The target was a C40 family peptidase from Neisseriales.

Target sequence: MMCWLVLLLLSPLASAADHEKTVAVEEPQPAVPLQLQKDLAGEVLLQAMSLTGIAYRFGGQSPATGFDCSGLIRFVFLKSVGYELPRTAAEQARQGKAVGMGELQAGDIVFFNTRGFRFSHSGIYLGKGKFIHAPRAGKTIGISDMTQAYWVKRFDGARRILQHTKAKPPEAPAK

Starting minibinder sequence: QNLGDDDSEEAREARERMANTMRDTIQEIEEGPVDEETLEQPEWDVEFWAKKLKGGKEYALAMALLALIAKDKKKLAQ

Structure prediction before any mutation:
Amino acid sequence: MMCWLVLLLLSPLASAADHEKTVAVEEPQPAVPLQLQKDLAGEVLLQAMSLTGIAYRFGGQSPATGFDCSGLIRFVFLKSVGYELPRTAAEQARQGKAVGMGELQAGDIVFFNTRGFRFSHSGIYLGKGKFIHAPRAGKTIGISDMTQAYWVKRFDGARRILQHTKAKPPEAPAK
Amino acid sequence: QNLGDDDSEEAREARERMANTMRDTIQEIEEGPVDEETLEQPEWDVEFWAKKLKGGKEYALAMALLALIAKDKKKLAQ
Repeated sequence: MMCWLVLLLLSPLASAADHEKTVAVEEPQPAVPLQLQKDLAGEVLLQAMSLTGIAYRFGGQSPATGFDCSGLIRFVFLKSVGYELPRTAAEQARQGKAVGMGELQAGDIVFFNTRGFRFSHSGIYLGKGKFIHAPRAGKTIGISDMTQAYWVKRFDGARRILQHTKAKPPEAPAK
Repeated sequence: QNLGDDDSEEAREARERMANTMRDTIQEIEEGPVDEETLEQPEWDVEFWAKKLKGGKEYALAMALLALIAKDKKKLAQ
């Protein structure tokens, strides 16, 4: 039925009725300011684009070895903005905030069900219907068009990591 | 691991989901314009499906999809 509690909003019964009450606003901590969010997404995109042409490698997670799909994403977020993601696509699909296809922004992680099980492929959304990924053995990191029917049909959710980025990036040389 | 002759309910459900994905892919190739990206990504996935489904009835879908991809790639190379 519903895989995630976030889908509670689509329930025709309870969630719709409960969400009309806005009498209590309690999220006191603000989201990351829009300009900072855009700057951090820009760093993610620059790092991802710098890896184009590097070979796909099953189990790979560095430029020296090559990358698989989730290894690319882990490396990019760690090196660009110091955010450490878990290793697997399924674990990454639980991070940050869930984002619908109509709400995608540059820097979001996009997931696909290409093999008959959830989160079997992933990449980083670049904007304008494009995403960067490590696609398969024999190929290199590159850009694909997720508005093509193949990718649209297999879309399996998206995650926004940078909405609540902490002020303290995990940088070692902060001397 | 080979799912083709595994009689567990989990294996049956996994084979059904893979088969549905393969049927969708066949329909996409048959009904729409086909380009290299649309054929190459499923070609990679069909190797995965064939290994997982060997020994079960769904293996025939993997072989049919592979043949369809090969036929349409020859048209692109022309």

All complexes described here were modeled, and the binding outcomes drawn from them were predictions rather than measurements.

The first variant combined E28N, in helix 1 of the binder, with E40I, in helix 2. Neither glutamate had assignable contacts, because the starting design could not be placed reliably on the target. The calculation disfavored the pair, and the starting design remained the incumbent. The variant also lacked a dependable placement, so no contacts explained the result, and the effects of the two lost charges could not be separated.

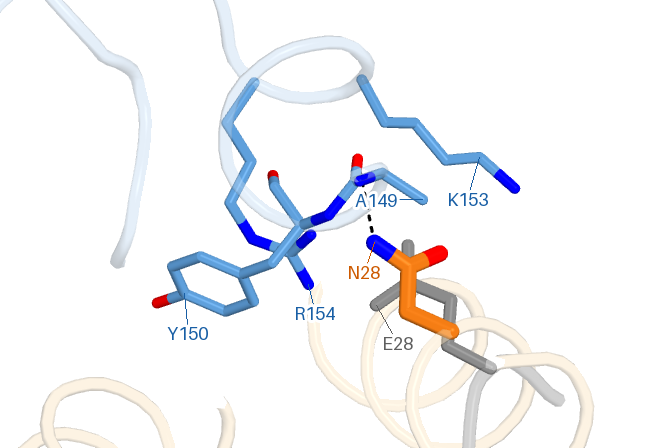
The E28N swap is shown with target A149, Y150, K153 and R154, with the old side chain in gray, the new one in orange and target residues in blue. Each close-up shows one of several predicted models, with close polar atoms joined by dashes; the text follows the consensus of the predictions, so the two can differ.

W44G removed a bulky side chain from helix 2, where its contacts were likewise undefined. This swap was predicted to improve binding and was carried forward. The binder now adopted a well-defined position, with G44 just grazing target R115 and R136. The helix probably passed too close to these arginines to accommodate an indole ring, whereas glycine let the surfaces meet.

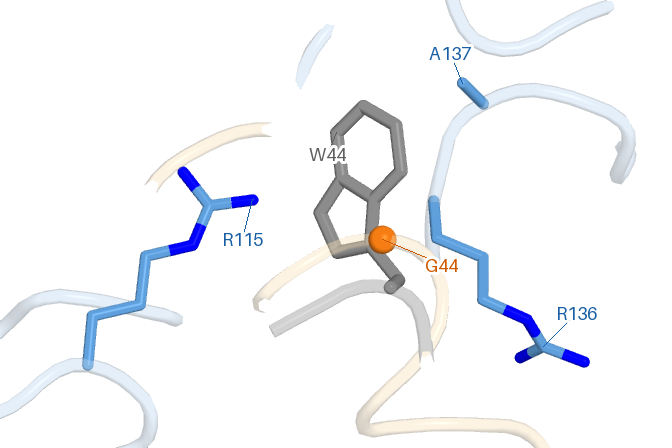
The W44G swap is shown with target R115, R136 and A137.

P42W replaced a helix 2 proline that rested against target Y150. The calculation strongly disfavored it, and proline was retained. No reliable complex emerged for the variant, but a plausible inference was that the large, rigid tryptophan could not fit beside the tyrosine.

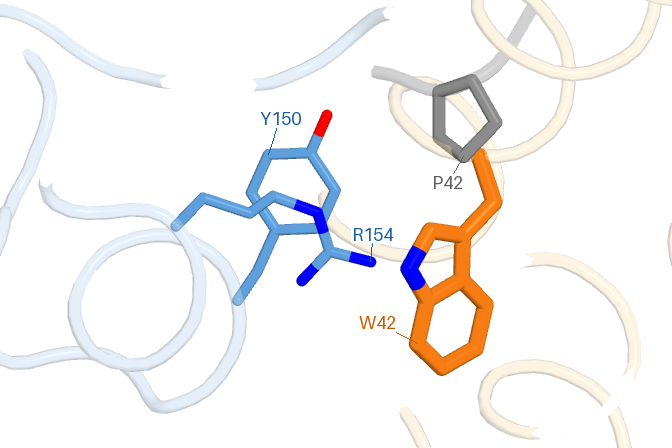
The P42W swap is shown with target Y150 and R154.

At the adjacent position, Q41A truncated a glutamine that hydrogen-bonded to target R136 and lay against target Y150 and W151. Binding was predicted to be severely impaired, leaving the incumbent unchanged. The binder lost its defined placement, presumably because a methyl group could neither form the hydrogen bond nor cover as much aromatic surface.

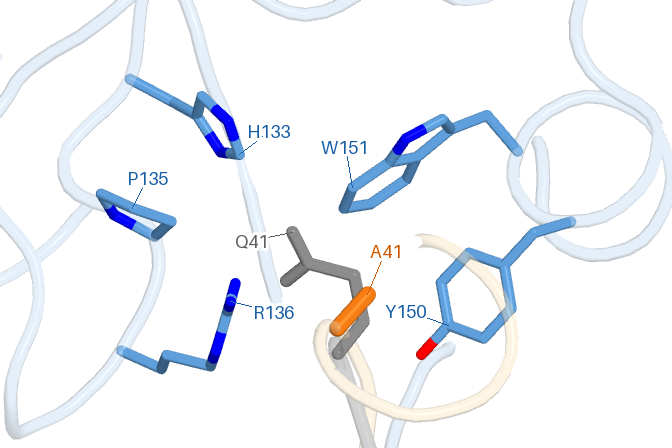
The Q41A swap is overlaid on the earlier design's pose, with target H133, P135, R136, Y150 and W151.

E40D shortened an acidic side chain in helix 2 by one methylene. The glutamate had formed salt bridges with target R136 and K139, and its backbone had hydrogen-bonded to R136. The calculation favored this variant, which became the incumbent. D40 preserved those interactions and also settled against K139. Elsewhere, binder D24 came into contact with target K153, while binder M18 lost its packing against target F117. The shorter acid may have allowed a closer approach to the basic residues, although the shifts in helix 1 could also have contributed.

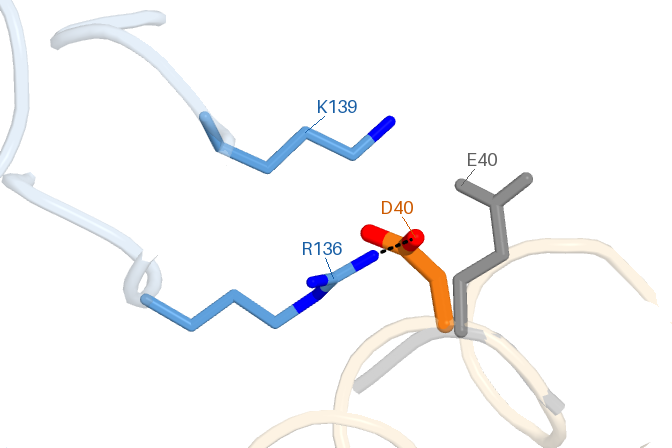
The E40D swap is shown with target R136 and K139.

Q41N applied the same shortening to the neighboring glutamine, which in the new incumbent hydrogen-bonded to the backbone of target P135 and still lay against target Y150 and W151. The swap was heavily disfavored and was not kept. The modeled binder no longer had a dependable position. Since asparagine retained the amide, the result suggested that reach mattered as well as polarity, in agreement with the alanine variant.

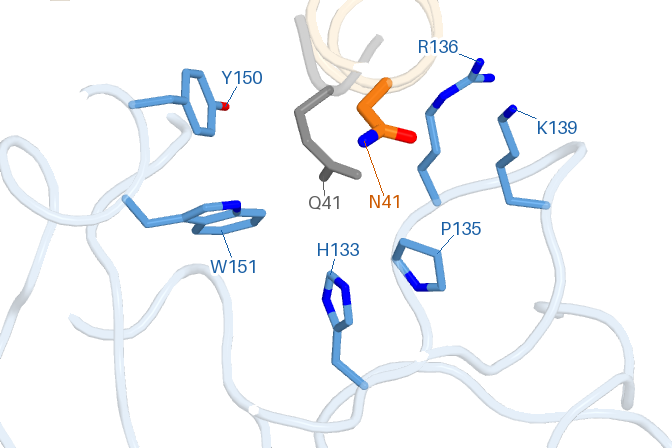
The Q41N swap is overlaid on the earlier design's pose, with target H133, P135, R136, K139, Y150 and W151.

G44Y placed an aromatic ring where the binder's glycine had lightly brushed target R115 and R136. A large impairment of binding was predicted, so glycine stayed. Like the tryptophan-bearing starting design, this variant could not be positioned with confidence, supporting the inference that there was little room beside the two arginines.

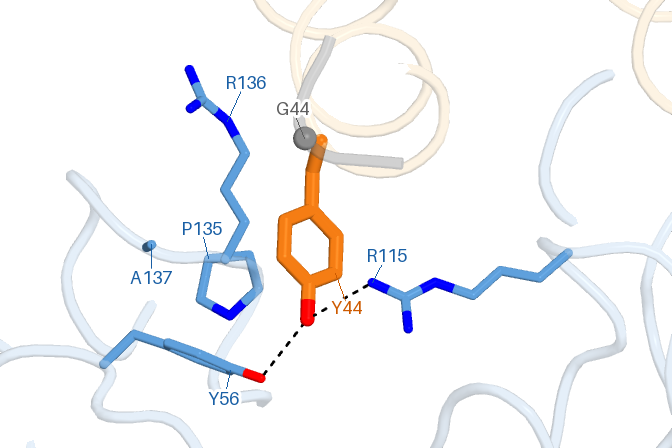
The G44Y swap is shown with target Y56, R115, P135, R136 and A137.

Q41F exchanged the glutamine that linked the target's P135 backbone, Y150 and W151 for a phenylalanine. The calculation disfavored it by a wide margin, and the incumbent stood. No trustworthy arrangement of the complex remained. Although phenylalanine can pair well with aromatic neighbors, its side chain cannot donate the amide's hydrogen bond, and its ring may have been too broad for this site.

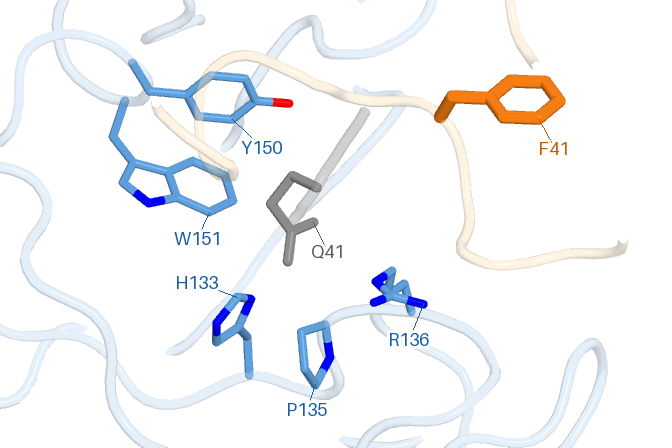
The Q41F swap is overlaid on the earlier design's pose, with target H133, P135, R136, Y150 and W151.

D40R reversed the charge of the helix 2 aspartate that formed salt bridges with target R136 and K139. This was predicted to impair binding greatly, and aspartate was retained. The variant had no reliable placement. The likely cause was repulsion between the new arginine and the two basic target residues, perhaps compounded by its greater length.

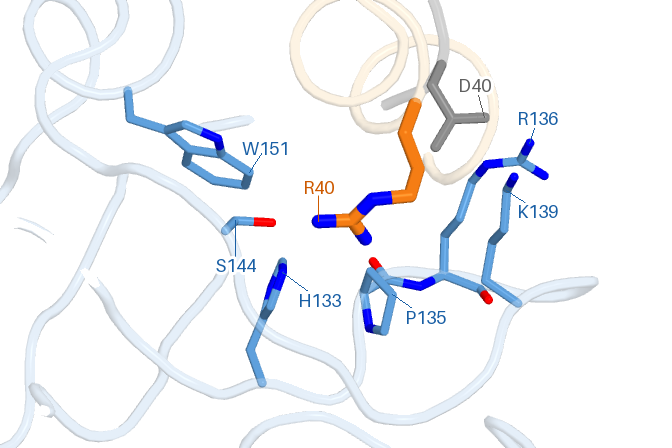
The D40R swap is overlaid on the earlier design's pose, with target H133, P135, R136, K139, S144 and W151.

Farther along helix 2, F48I replaced a phenylalanine that nestled against target R115 and F117. The variant was strongly disfavored and set aside. Its position on the target became uncertain, suggesting that hydrophobicity alone was insufficient here. A flat ring can lie against both an arginine and another aromatic ring, an arrangement that the shorter, branched isoleucine probably could not reproduce.

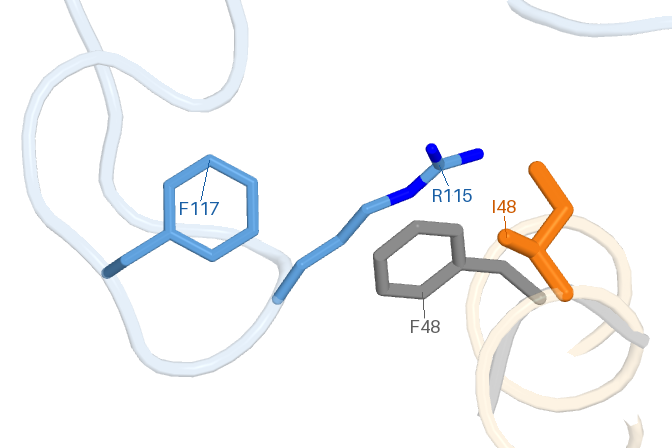
The F48I swap is overlaid on the earlier design's pose, with target R115 and F117.

In helix 1, M18Q substituted a polar amide for a methionine that made only glancing contact with target R115, G116 and F117. Predicted binding was sharply impaired, and methionine was kept. The complex was no longer well defined, an effect that such faint contacts did not explain. Methionine may have supported the binder's own helical packing, but this remained conjecture.

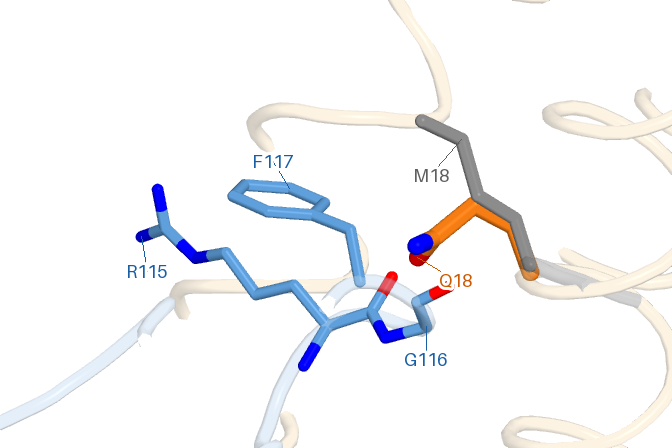
The M18Q swap is overlaid on the earlier design's pose, with target R115, G116 and F117.

P42M and W49M were introduced together in helix 2. The proline had rested on target Y150, while the tryptophan had lain against target R115 and hydrogen-bonded to its backbone. The calculation strongly favored the pair, and both swaps entered the incumbent. M42 maintained contact with Y150, M49 stayed against R115 without the hydrogen bond, and binder E47 gained a salt bridge with target R136. At position 42, flexible methionine may have adapted to the tyrosine as tryptophan could not, while suiting a helix better than proline. Less bulk at position 49 may also have eased the fit. Neither swap was tested alone, so neither could be assigned the gain.

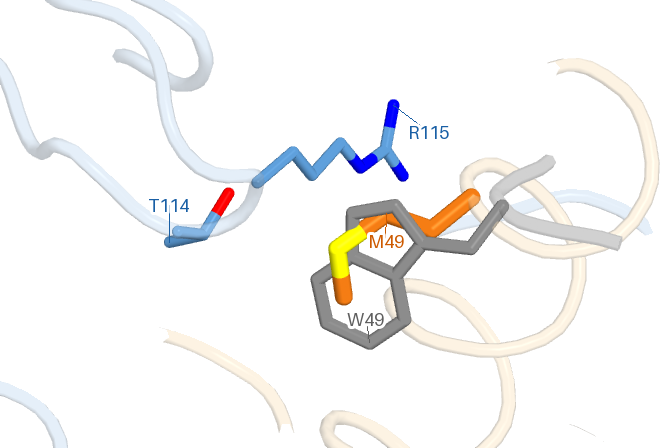
The W49M swap is shown with target T114 and R115.

E28D shortened a helix 1 glutamate that leaned on target K153 and formed salt bridges with both K153 and R154. The swap was predicted to impair binding and was not adopted. D28 kept the same partners, binder E31 gained a salt bridge with K153, and binder D40 packed against target K139, but D40 lost its salt bridge with target R136. The shorter acid may have held its partners only by shifting the binder, at the expense of that distant pairing.

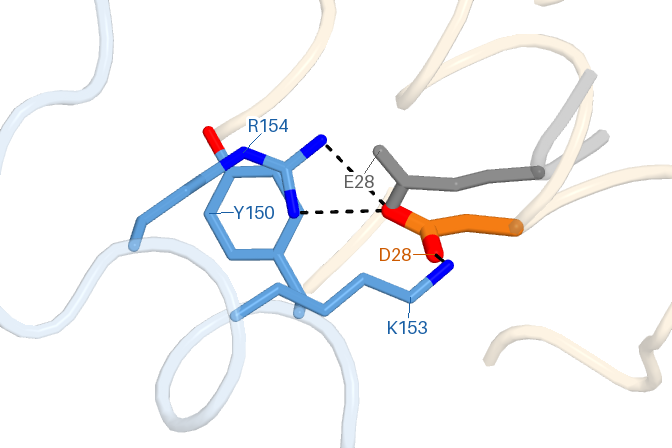
The E28D swap is shown with target Y150, K153 and R154.

R17N replaced a helix 1 arginine that lay against target G116 and hydrogen-bonded to its backbone. Predicted binding was essentially unchanged, and the incumbent kept its arginine. N17 still contacted G116 but lacked the hydrogen bond, which implied that neither this bond nor the positive charge contributed much.

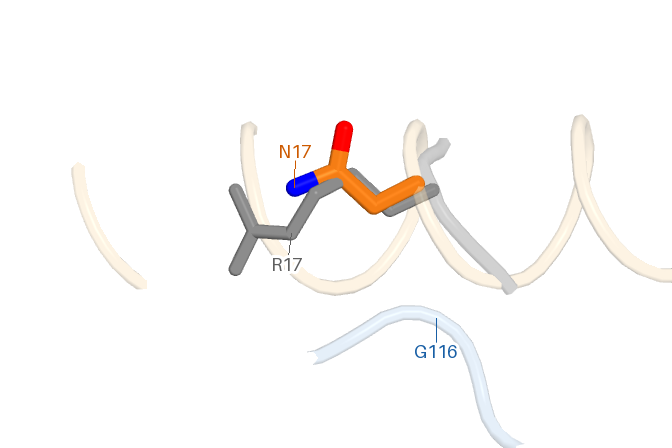
The R17N swap is shown with target G116.

R17A altered the same contact with target G116 and was paired with E43G, which removed a helix 2 glutamate salt-bridged to target R136. The calculation disfavored the combination, so neither swap was retained. A17 scarcely reached G116, and G43 made no persistent contact with the target. Given the tolerance for asparagine at position 17, the lost salt bridge was a plausible cause, but reduced packing by alanine or a helix loosened by glycine could not be excluded.

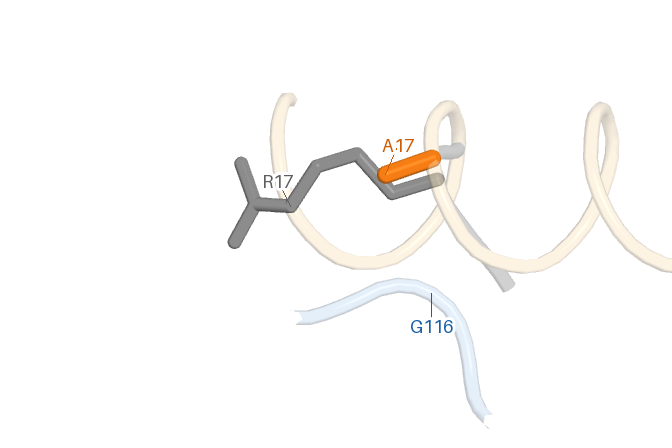
The R17A swap is shown with target G116.

G44W and D45G changed consecutive residues of helix 2. The glycine had skimmed target R115 and R136, whereas the aspartate had pressed against target T114 and R115, formed a salt bridge with R115 and hydrogen-bonded to target Y150. Together, the swaps were predicted to impair binding severely, and the incumbent was unchanged. The variant could not be placed reliably. Crowding by tryptophan would fit the earlier results at position 44, so the separate cost of losing the aspartate remained unknown.

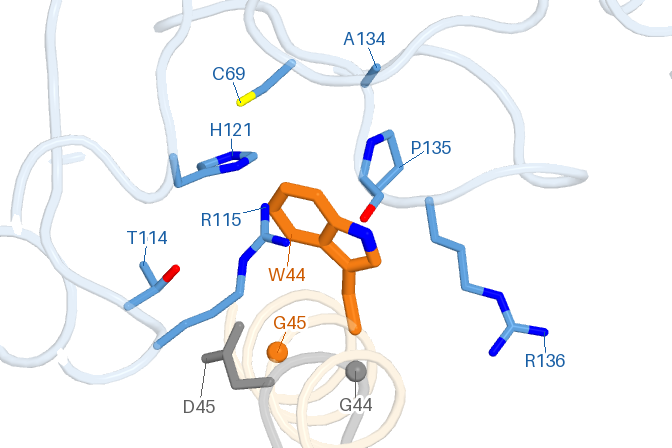
The G44W and D45G swaps are shown with target C69, T114, R115, H121, A134, P135 and R136.

The best design overall carried E40D, P42M, W44G and W49M. The calculation strongly favored it over the starting design, and its interface was modeled with confidence.

Final minibinder sequence: QNLGDDDSEEAREARERMANTMRDTIQEIEEGPVDEETLDQMEGDVEFMAKKLKGGKEYALAMALLALIAKDKKKLAQ

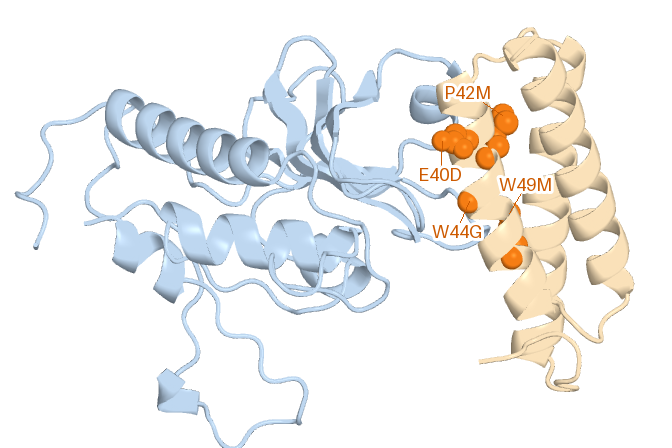
The whole final complex is shown with the target in pale blue, the binder in pale orange and the side chains that differ from the start as orange spheres.

Taken together, the predictions favored a binder that used helix 2 to present acids to the target's basic residues and closely fitting side chains to its aromatic ones. Position 40 was best served by aspartate, facing target R136 and K139, and position 41 by glutamine, long enough to reach the target's P135 backbone while covering Y150 and W151. Glycine was preferred at position 44, and phenylalanine at position 48 against target R115 and F117. Methionines at positions 42 and 49 were favored as a pair. Binder E43, D45 and E47 supplied further salt bridges to the target's arginines, although their individual contributions were not isolated.

In helix 1, the predictions favored glutamate at position 28, opposite target K153 and R154, and methionine at position 18, while position 17 accepted either arginine or asparagine. They weighed against large aromatic residues at position 44, tryptophan at 42, a positive charge at 40, a shorter or aromatic side chain at 41, isoleucine at 48, glutamine at 18 and a shortened acid at 28.